User: The target is alpha-ribazole phosphatase from Selenomonadaceae: MVKVVFVRHGQTEWNVSGRYQGQSDVALSAAGLAQAEKLAAEFPVAKLDAIYASDLVRARVTAETVAQRFGLPVQLEPAFRELSFGDWEGLTYEEIVAAWPDAMRNFLAHPDILEVPNGESFPAVQQRALERLHELLAKHEGQTIMIAAHGAVLRTMLAAALHMPLQYLWSIRQFNTAVNIVRYDADGNPTVELLNSTAHLGELR

The starting antibody Fv is: VH: QVQLVQSGAEVKKPGASVKVSCKAFGYTFDSHKMHWVRQAPGQGLEWVGWILAAIGLTNYAQKFQGRVTMTRDTSISTAYMELSRLRSDDTAVYYCARRLNGSSGFAIWGQGTMVTVSS VL: DIQMTQSPSSVSASVGDRVTIACRASESIIDKLNWYQQRPGKAPQLLIYAASSLQSGVPSRFSGSGSGTDFTLTINSLQPEDFATYYCQQYLPPRWTFGGGTKLEIK

Here is the predicted structure of the unmutated complex.
């Protein structure tokens, strides 16, 4: 039995301006840093045995803030990087839909078949994230671990935990510093115990 | 089959402007960024900027802000780079280049356009 | 902007030698690094992307390694066609920068 606490990184300036980030290494905003402090102060589990994060700075710093409260090192994991948005990175929705209307339609309605120019597919992201997750589950039997990552990659893992087709992954909301808890049994069968919680933010919501 | 074909060599005087063209073949021009890279004789490569062909959005290296203008004509699949107020140190080969899907680097390059700035 | 420093600026070697070229970024670029080969009078050709991924059609004697700020291009068993100039390039948005180049010359 392994309990996994999945956390999305805090706010960045590109979240505020509506720009697609992907694997662009955008830092937390001042508000994002405050969200990470609130997450650490009101973390929903009393015990953590390990902390993992995407190696992108916004996820890493969010995890490091929690790690200070628990006295644990953050273990960096390229497997949990955000979906590479390729040529969409740094652009707004309006700019993307003007340049690639068919691809944006698929992003919204059929993410499972989306082809982002010079980017990754959602199935490929799901595959790399789940492969690493399963290795960590085998390593942490009887333990509680945290994984800090990003909006799209988290949705691919949560969709798998809900037995949900990738086509519908946008039905899962992930706010900045949102907390999700999934319990995996000895055979790797998931139970989602918490989804998209921002209870720690209080007035910062 | 993807190919970038550039305009011919140019000789200019200091203070003039030059406009280099890059015609694209074998792919949907509108759906991709076109990058420009220059190389002075005996020197290294220098990224100048990119243009997103579909909407004309540009991003320039800081060194070239205010002197470079990138445009395109989607009807003929052609990108342009114009450099103004030319100096002798703008003498270089100017390349257009693009990324290929599945790769993060410039896999496709034009043949280069020599621009010579001399009095 | 992120500055890229290559070393050495030139190296002399013989066919069959192993050569290592270094590239250092002024701040972390994670694995966002490309390597290019440029033969005299030709446009650059992509060798390595994402620090260690070999571009299609590039011989396996080329390899890349590193992350963060320190990166290495290695050429095992040099061939006559490998005598060229090599450039690293970071591609962390919003702006891209190249290293100064390393010229590989026949000894």
């Amino acid at each position: 039995m392994v309990k996994v606490v999945f956390v999305r990184h805090g706010q960045t300036e590109w979240n505020v301006s509506g720009r697609y980030q992907g694997q662009s290494d955008v830092a937390l905003s001042a508000a994002g840093l405050a969200q990470a402090e609130k997450l650490a102060a009101e973390f929903p589990v009393a015990k953590l045995d390990a902390i993992y994060a995407s190696d992108l700075v916004r996820a890493r710093v969010t995890a490091e803030t929690v790690a200070q409260r628990f006295g644990l090192p953050v273990q960096l994991e390229p497997a949990f990087r955000e979906l590479s948005f390729g040529d969409w990175e740094g652009l707004t929705y309006e700019e993307i839909v003007a340049a690639w209307p068919d691809a944006m339609r698929n992003f919204l309605a059929h993410p499972d078949i989306l082809e982002v120019p010079n980017g990754e597919s959602f199935p490929a992201v799901q595959q790399r994230a789940l492969e690493r997750l399963h290795e960590l589950l085998a390593k942490h039997e009887g333990q509680t671990i945290m994984i800090a990552a990003h909006g799209a990659v988290l949705r691919t893992m949560l969709a798998a935990a809900l037995h949900m087709p990738l086509q519908y992954l946008w039905s899962i909301r992930q706010f900045n510093t949102a907390v999700n808890i999934v319990r995996y049994d000895a055979d790797g069968n998931p139970t989602v115990e918490l989804l998209n919680s921002t209870a720690h933010l209080g007035e910062l919501r | 089959q993807v190919q970038l074909v550039q305009s011919g060599a140019e000789v200019k005087k200091p203070g003039a402007s030059v406009k280099v063209s890059c015609k694209a073949f074998g792919y949907t021009f509108d759906s991709h960024k076109m990058h420009w890279v220059r190389q002075a004789p005996g020197q290294g490569l220098e990224w100048v900027g990119w243009i997103l062909a579909a909407i004309g959005l540009t991003n320039y290296a800081q060194k070239f802000q205010g002197r470079v203008t990138m445009t395109r004509d989607t009807s003929i699949s052609t990108a342009y780079m114009e450099l103004s107020r030319l100096r002798s140190d703008d003498t270089a080969v100017y390349y257009c280049a693009r990324r290929l899907n599945g790769s993060s680097g410039f896999a496709i390059w034009g043949q280069g356009t020599m621009v010579t700035v001399s009095s | 902007d992120i500055q890229m420093t290559q070393s050495p600026s030139s190296v002399s070697a013989s066919v069959g030698d192993r050569v290592t070229i270094a590239c250092r970024a002024s701040e972390s670029i994670i694995d966002k690094l490309n390597w290019y080969q440029q033969r005299p009078g030709k446009a650059p050709q992509l060798l390595i992307y994402a620090a260690s991924s070999l571009q299609s059609g590039v011989p396996s004697r080329f390899s890349g390694s590193g992350s963060g700020t320190d990166f290495t291009l290695t050429i095992n068993s040099l061939q006559p066609e490998d005598f060229a100039t090599y450039y690293c390039q970071q591609y962390l948005p919003p702006r891209w920068t190249f290293g100064g180049g390393t010229k590989l010359e026949i000894k």

Where does it sit?

Expert: The modelled site spans a helix carrying E95, A98 and A99, loops around D87, W100 and N118, and a patch including Q23, D25 and R81. VH covers the helix and loops, and VL the patch. Binder residues are marked VH or VL and numbered sequentially along each chain; unmarked residues are the target's. Every structure and effect on binding here is a computed prediction, not a measurement.

User: What does VH H32Y do?

Expert: It ranks about level with the start. The histidine has no steady contact, while tyrosine rests against P117. That brings no clear benefit, so the starting design remains the template, meaning the best design so far.

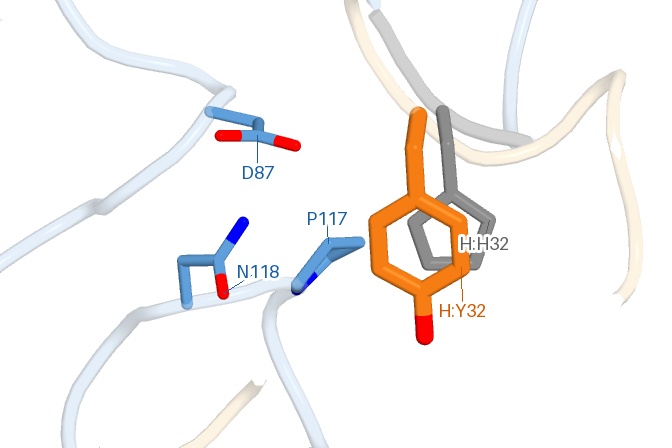
VH H32Y near D87, P117 and N118, with the old side chain gray, the new one orange and target residues blue. These views use one predicted model apiece and draw its polar contacts as dashes; the text follows the consensus of the predictions, so the two can differ.

User: And VH L52F?

Expert: This design ranks far lower and is dropped. Leucine nestles against A99 and W100, but with phenylalanine the complex cannot be placed reliably. The ring may be too bulky for that space.

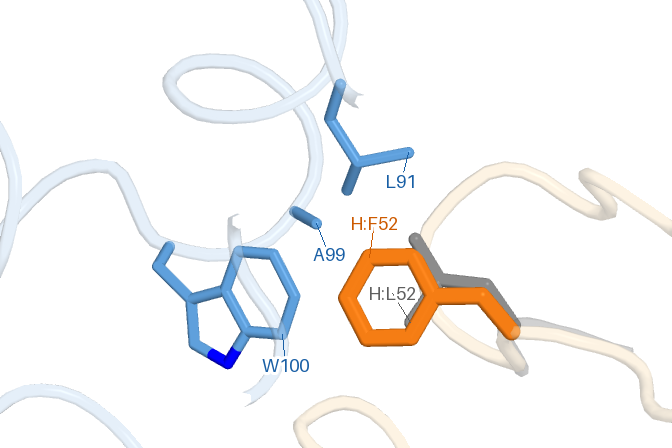
VH L52F overlaid on the template's pose, beside L91, A99 and W100.

User: What about VH L57I+G102A?

Expert: It ranks far lower, so the template stays. VH L57 only grazes L91 and E95, and VH G102 grazes N118. The variant has no dependable pose, and those light contacts do not reveal which swap is responsible.

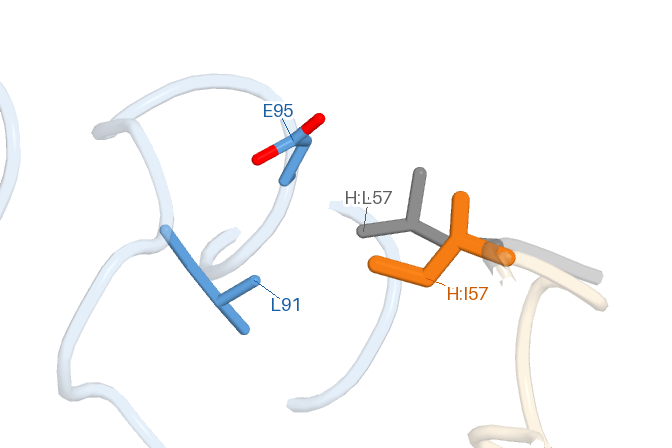
VH L57I beside L91 and E95.

User: How does VL K32Y fare?

Expert: Far lower than the template. The lysine lies against Q23 and hydrogen-bonds to it, despite sitting near the like charge of R81. Tyrosine removes that charge but leaves the docking uncertain, perhaps because a rigid ring cannot follow the path of a flexible chain.

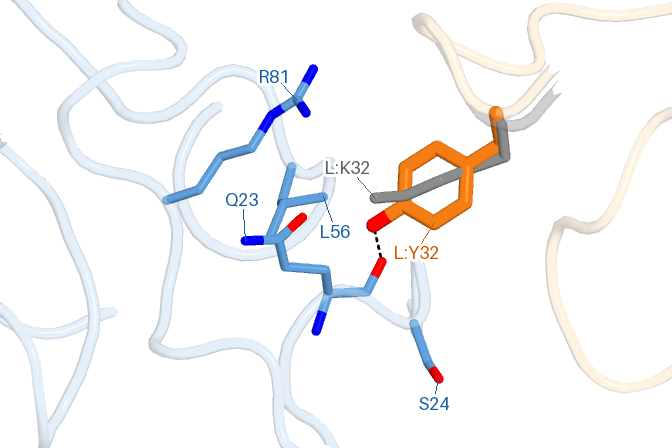
VL K32Y among Q23, S24, L56 and R81.

User: What happens with VH S31K + VL L92N?

Expert: The design ranks higher and becomes the template. VH K31 keeps serine's backbone hydrogen bond to W100 and adds packing there, as a long side chain can against an indole ring. VL N92 only brushes D25, where leucine was packed against the acid.

Nearby, VL K32 shifts its hydrogen bond to the backbone of Q23 and is no longer close to R81. Either swap could account for the gain.

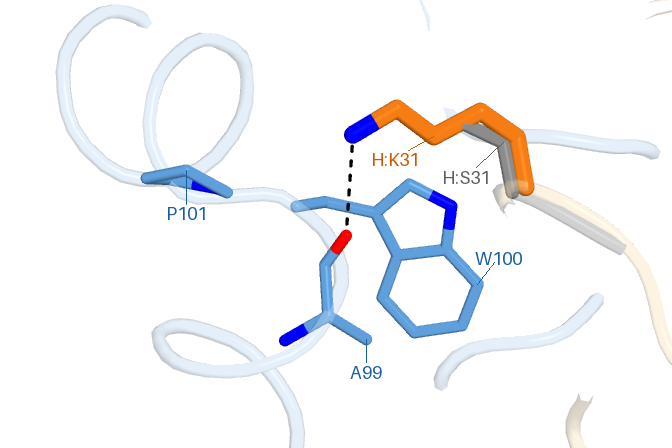
VH S31K beside A99, W100 and P101.

User: And VH L52F+L100F?

Expert: That pair ranks far lower and is set aside. In the template, VH L52 meets A99 and W100 while VH L100 skims N118; the variant gives no trustworthy arrangement. VH L52F already causes a large drop alone, so this says little about the second swap.

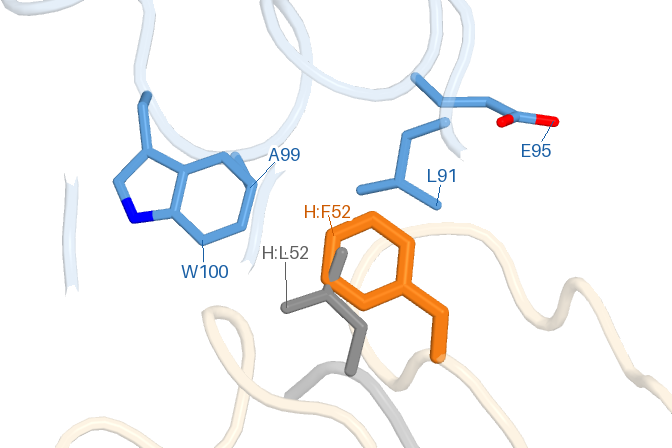
VH L52F with L91, E95, A99 and W100.

User: What comes of VL I30L+K32M?

Expert: It ranks higher, and both swaps carry forward. VL I30 only skirts D25, D55, L56 and R81, whereas leucine settles against D55. Methionine trades lysine's hydrogen bond to the Q23 backbone for packing on that residue. A slim, neutral chain may suit this spot near R81, though the two contributions cannot be separated.

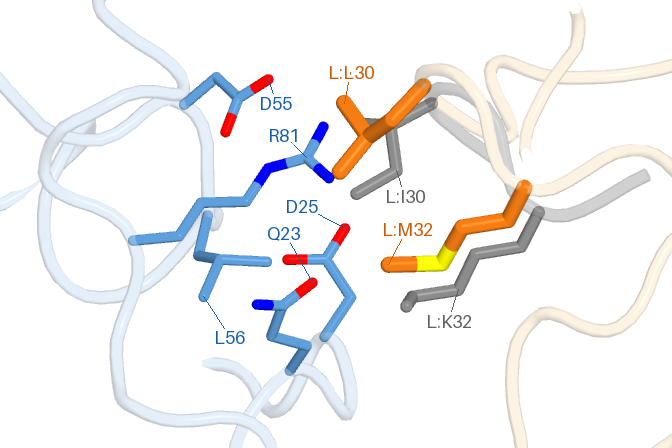
VL I30L+K32M with Q23, D25, D55, L56 and R81.

User: How about VH L52D + VL D31G?

Expert: The ranking is far lower, leaving the template unchanged. One swap puts a charge where leucine leans on W100, and the other removes the acid that forms a salt bridge with R81. Both are plausible costs, but no reliable pose emerges to distinguish them.

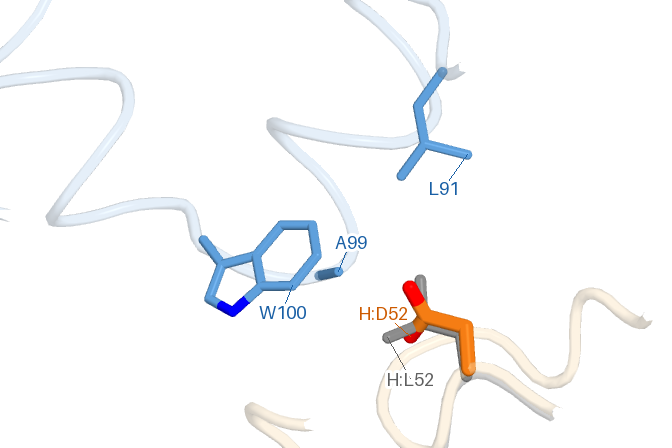
VH L52D overlaid on the template's pose, near L91, A99 and W100.

User: What does VH H32Y do on this template?

Expert: Here it ranks higher and is kept. Histidine hardly reaches D87, while tyrosine lies against P117 and N118; aromatic rings often pair well with proline. VH K33 gains a backbone hydrogen bond to D87 and VH L57 gains packing on E95, although VH R99 loses its salt bridge to D87. The same swap is neutral in the starting design, so its value appears to depend on the swaps adopted since.

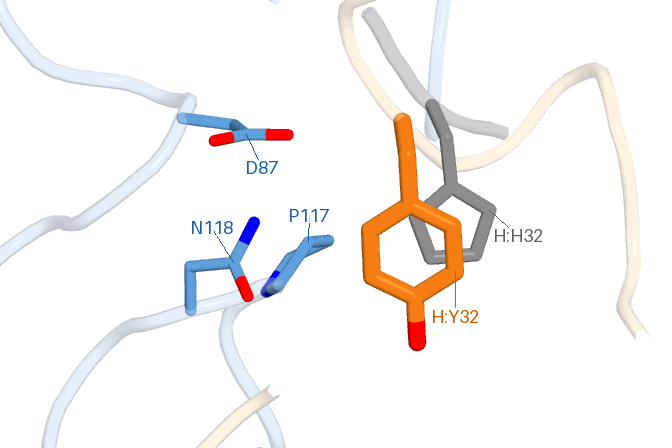
VH H32Y beside D87, P117 and N118.

User: And VH D30T+A53P + VL P94I?

Expert: This ranks higher, making it the new template. None of the three old residues has a steady contact. VL I94 now reaches W14, VH T30 brushes W100, and VH P53 stays off the target, while neighbouring VH L52 regains packing on A99.

The hydrophobic contact with W14 is an appealing explanation, and proline might steady the VH loop, but no swap is tested alone.

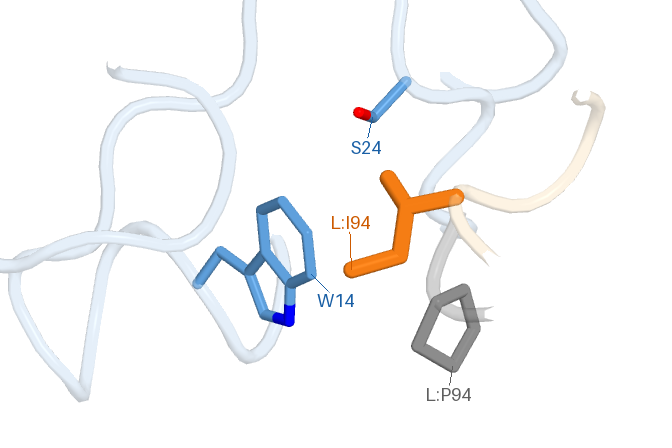
VL P94I with W14 and S24.

User: What about VH L52Y?

Expert: It ranks far lower, so leucine stays. Tyrosine touches D87, L91 and W100 and hydrogen-bonds to the D87 backbone, but gives up leucine's contact with A99. VH K33 also loses its bond to the D87 backbone, and VH K31 comes off P117. The larger residue seems to make its contacts at its neighbours' expense.

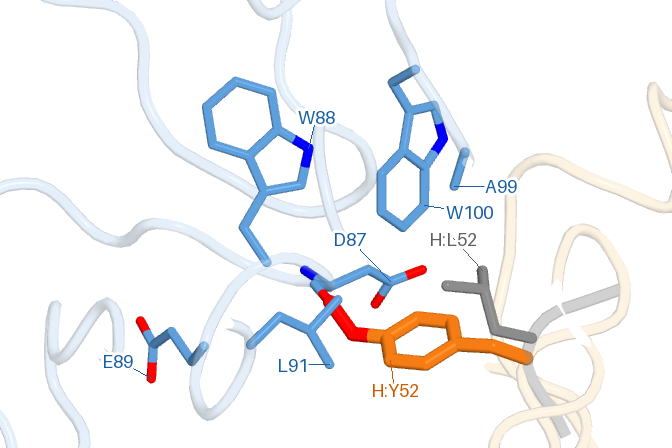
VH L52Y among D87, L91, A99 and W100.

User: How does VH Y32D+N101Q compare?

Expert: It ranks lower and is not adopted. VH Q101 extends asparagine's hydrogen bonding with N118 to the backbones of V116 and G119. VH D32 also bonds to N118, but sacrifices tyrosine's packing and brings a negative charge close to D87.

VH K31 shifts from P117 to W100, VH K33 loses a backbone bond to D87, and VH L52 leaves A99. Repulsion and lost packing probably outweigh the added bonds.

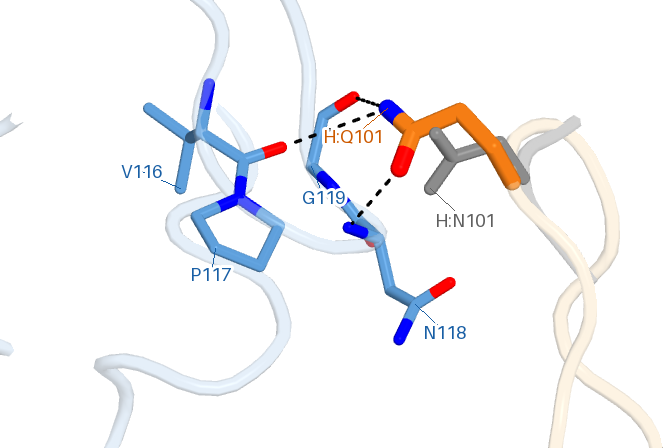
VH N101Q alongside V116, P117, N118 and G119.

User: And VH K31F+K33H?

Expert: The ranking is essentially unchanged, and the template stands. VH F31 retains the backbone bond to W100 and the P117 contact, adding packing on W100. VH H33 reproduces lysine's hydrogen bonds and packing with D87. VH R99 recovers its D87 salt bridge and VL P93 meets E89, without net benefit. Neither lysine's charge appears essential.

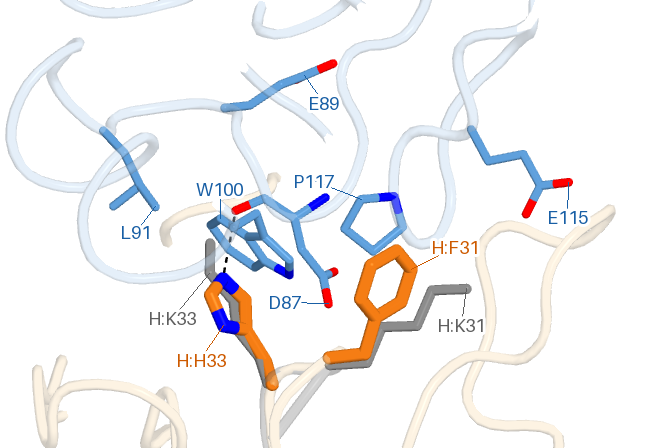
VH K31F+K33H with D87, E89, W100 and P117.

User: What does VH Y32S+K33A + VL M32L give?

Expert: A design that ranks far lower and is discarded. VH S32 loses the ring's packing on P117 and N118, VH A33 loses the hydrogen bonds to D87, and VL L32 barely reaches Q23, where methionine packs. VH K31 and VH L52 also slip off P117 and A99 respectively. The VH R99 salt bridge to D87 returns, but apparently cannot offset so much loosening.

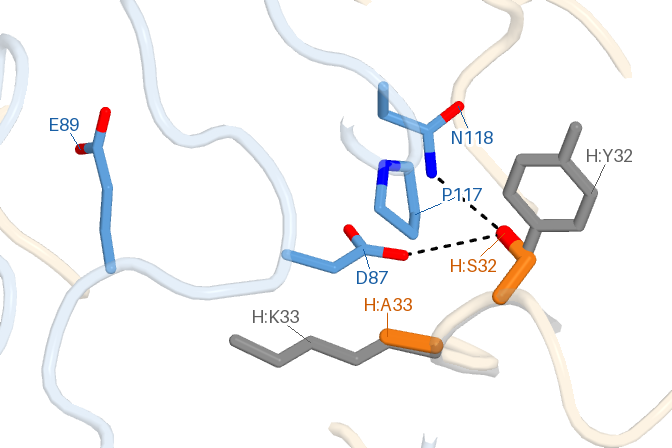
VH Y32S+K33A near D87, E89, P117 and N118.

User: How about VH I55Y?

Expert: Tyrosine ranks lower, so isoleucine remains. Isoleucine spans E95, A98 and A99 on the helix, whereas the ring touches only the first two. A compact, branched side chain probably fits this surface better.

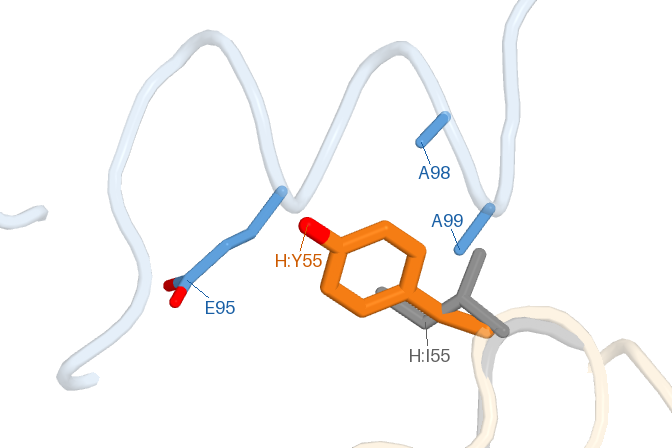
VH I55Y against E95, A98 and A99.

User: And VH K33N + VL L30H+N92R?

Expert: Together they rank far lower, and none is kept. VL R92 turns a glancing contact with D25 into a salt bridge. VL H30 hydrogen-bonds to D25 and the D55 backbone, keeping leucine's packing on D55 but not L56. VH N33 still bonds to D87 through its own backbone, yet loses lysine's bond to the backbone of D87. Those losses may matter more than the new polar contacts, which must compete with water.

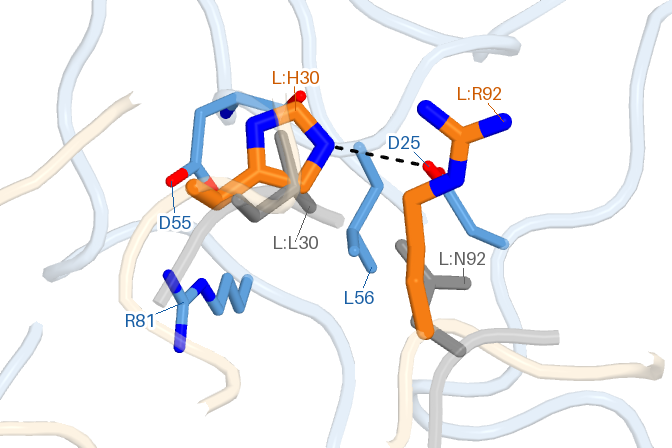
VL L30H+N92R with D25, D55, L56 and R81.

User: Which design is best overall?

Expert: The one carrying VH D30T+S31K+H32Y+A53P + VL I30L+K32M+L92N+P94I. It ranks far higher than the start, with a confidently predicted interface.

Its sequence is: VH: QVQLVQSGAEVKKPGASVKVSCKAFGYTFTKYKMHWVRQAPGQGLEWVGWILPAIGLTNYAQKFQGRVTMTRDTSISTAYMELSRLRSDDTAVYYCARRLNGSSGFAIWGQGTMVTVSS VL: DIQMTQSPSSVSASVGDRVTIACRASESILDMLNWYQQRPGKAPQLLIYAASSLQSGVPSRFSGSGSGTDFTLTINSLQPEDFATYYCQQYNPIRWTFGGGTKLEIK

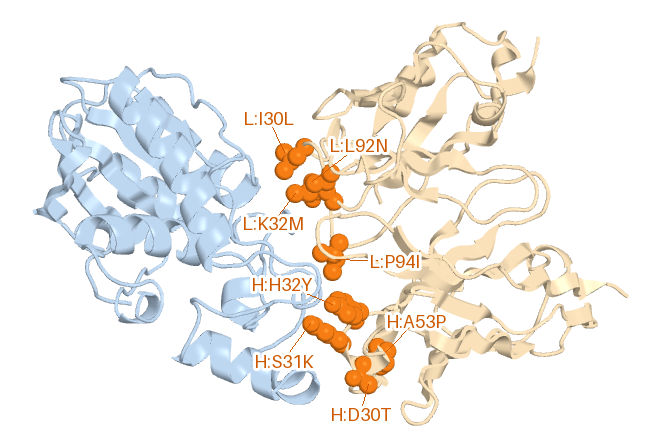
The final complex, with the target pale blue, the binder pale orange and side chains that differ from the start as orange spheres.

User: What does this target want from a binder?

Expert: The predictions favor compact aliphatic residues along the helix and W100: VH L52, VH A54, VH I55 and VH L57. On the loops, they favor tyrosine at VH 32 against P117 and N118, with VH R99 and VH N101 hydrogen-bonding to N118. VH 33 does best when it bonds to the D87 backbone, as lysine and histidine do, while VH 31 bonds to W100 through its backbone and accepts lysine or phenylalanine.

In VL, the favored set is leucine at 30 on D55 and L56, an acid at 31 facing R81, flexible methionine at 32 on Q23, and isoleucine at 94 on W14, though this evidence comes mostly from combined swaps.

The predictions argue against rings at VH 52, VH 55 and VL 32 and, less certainly, against acids at VH 32 or VH 52 and small residues at VH 32 and VH 33. Extra hydrogen bonds or salt bridges are not expected to help when they cost existing packing and backbone contacts.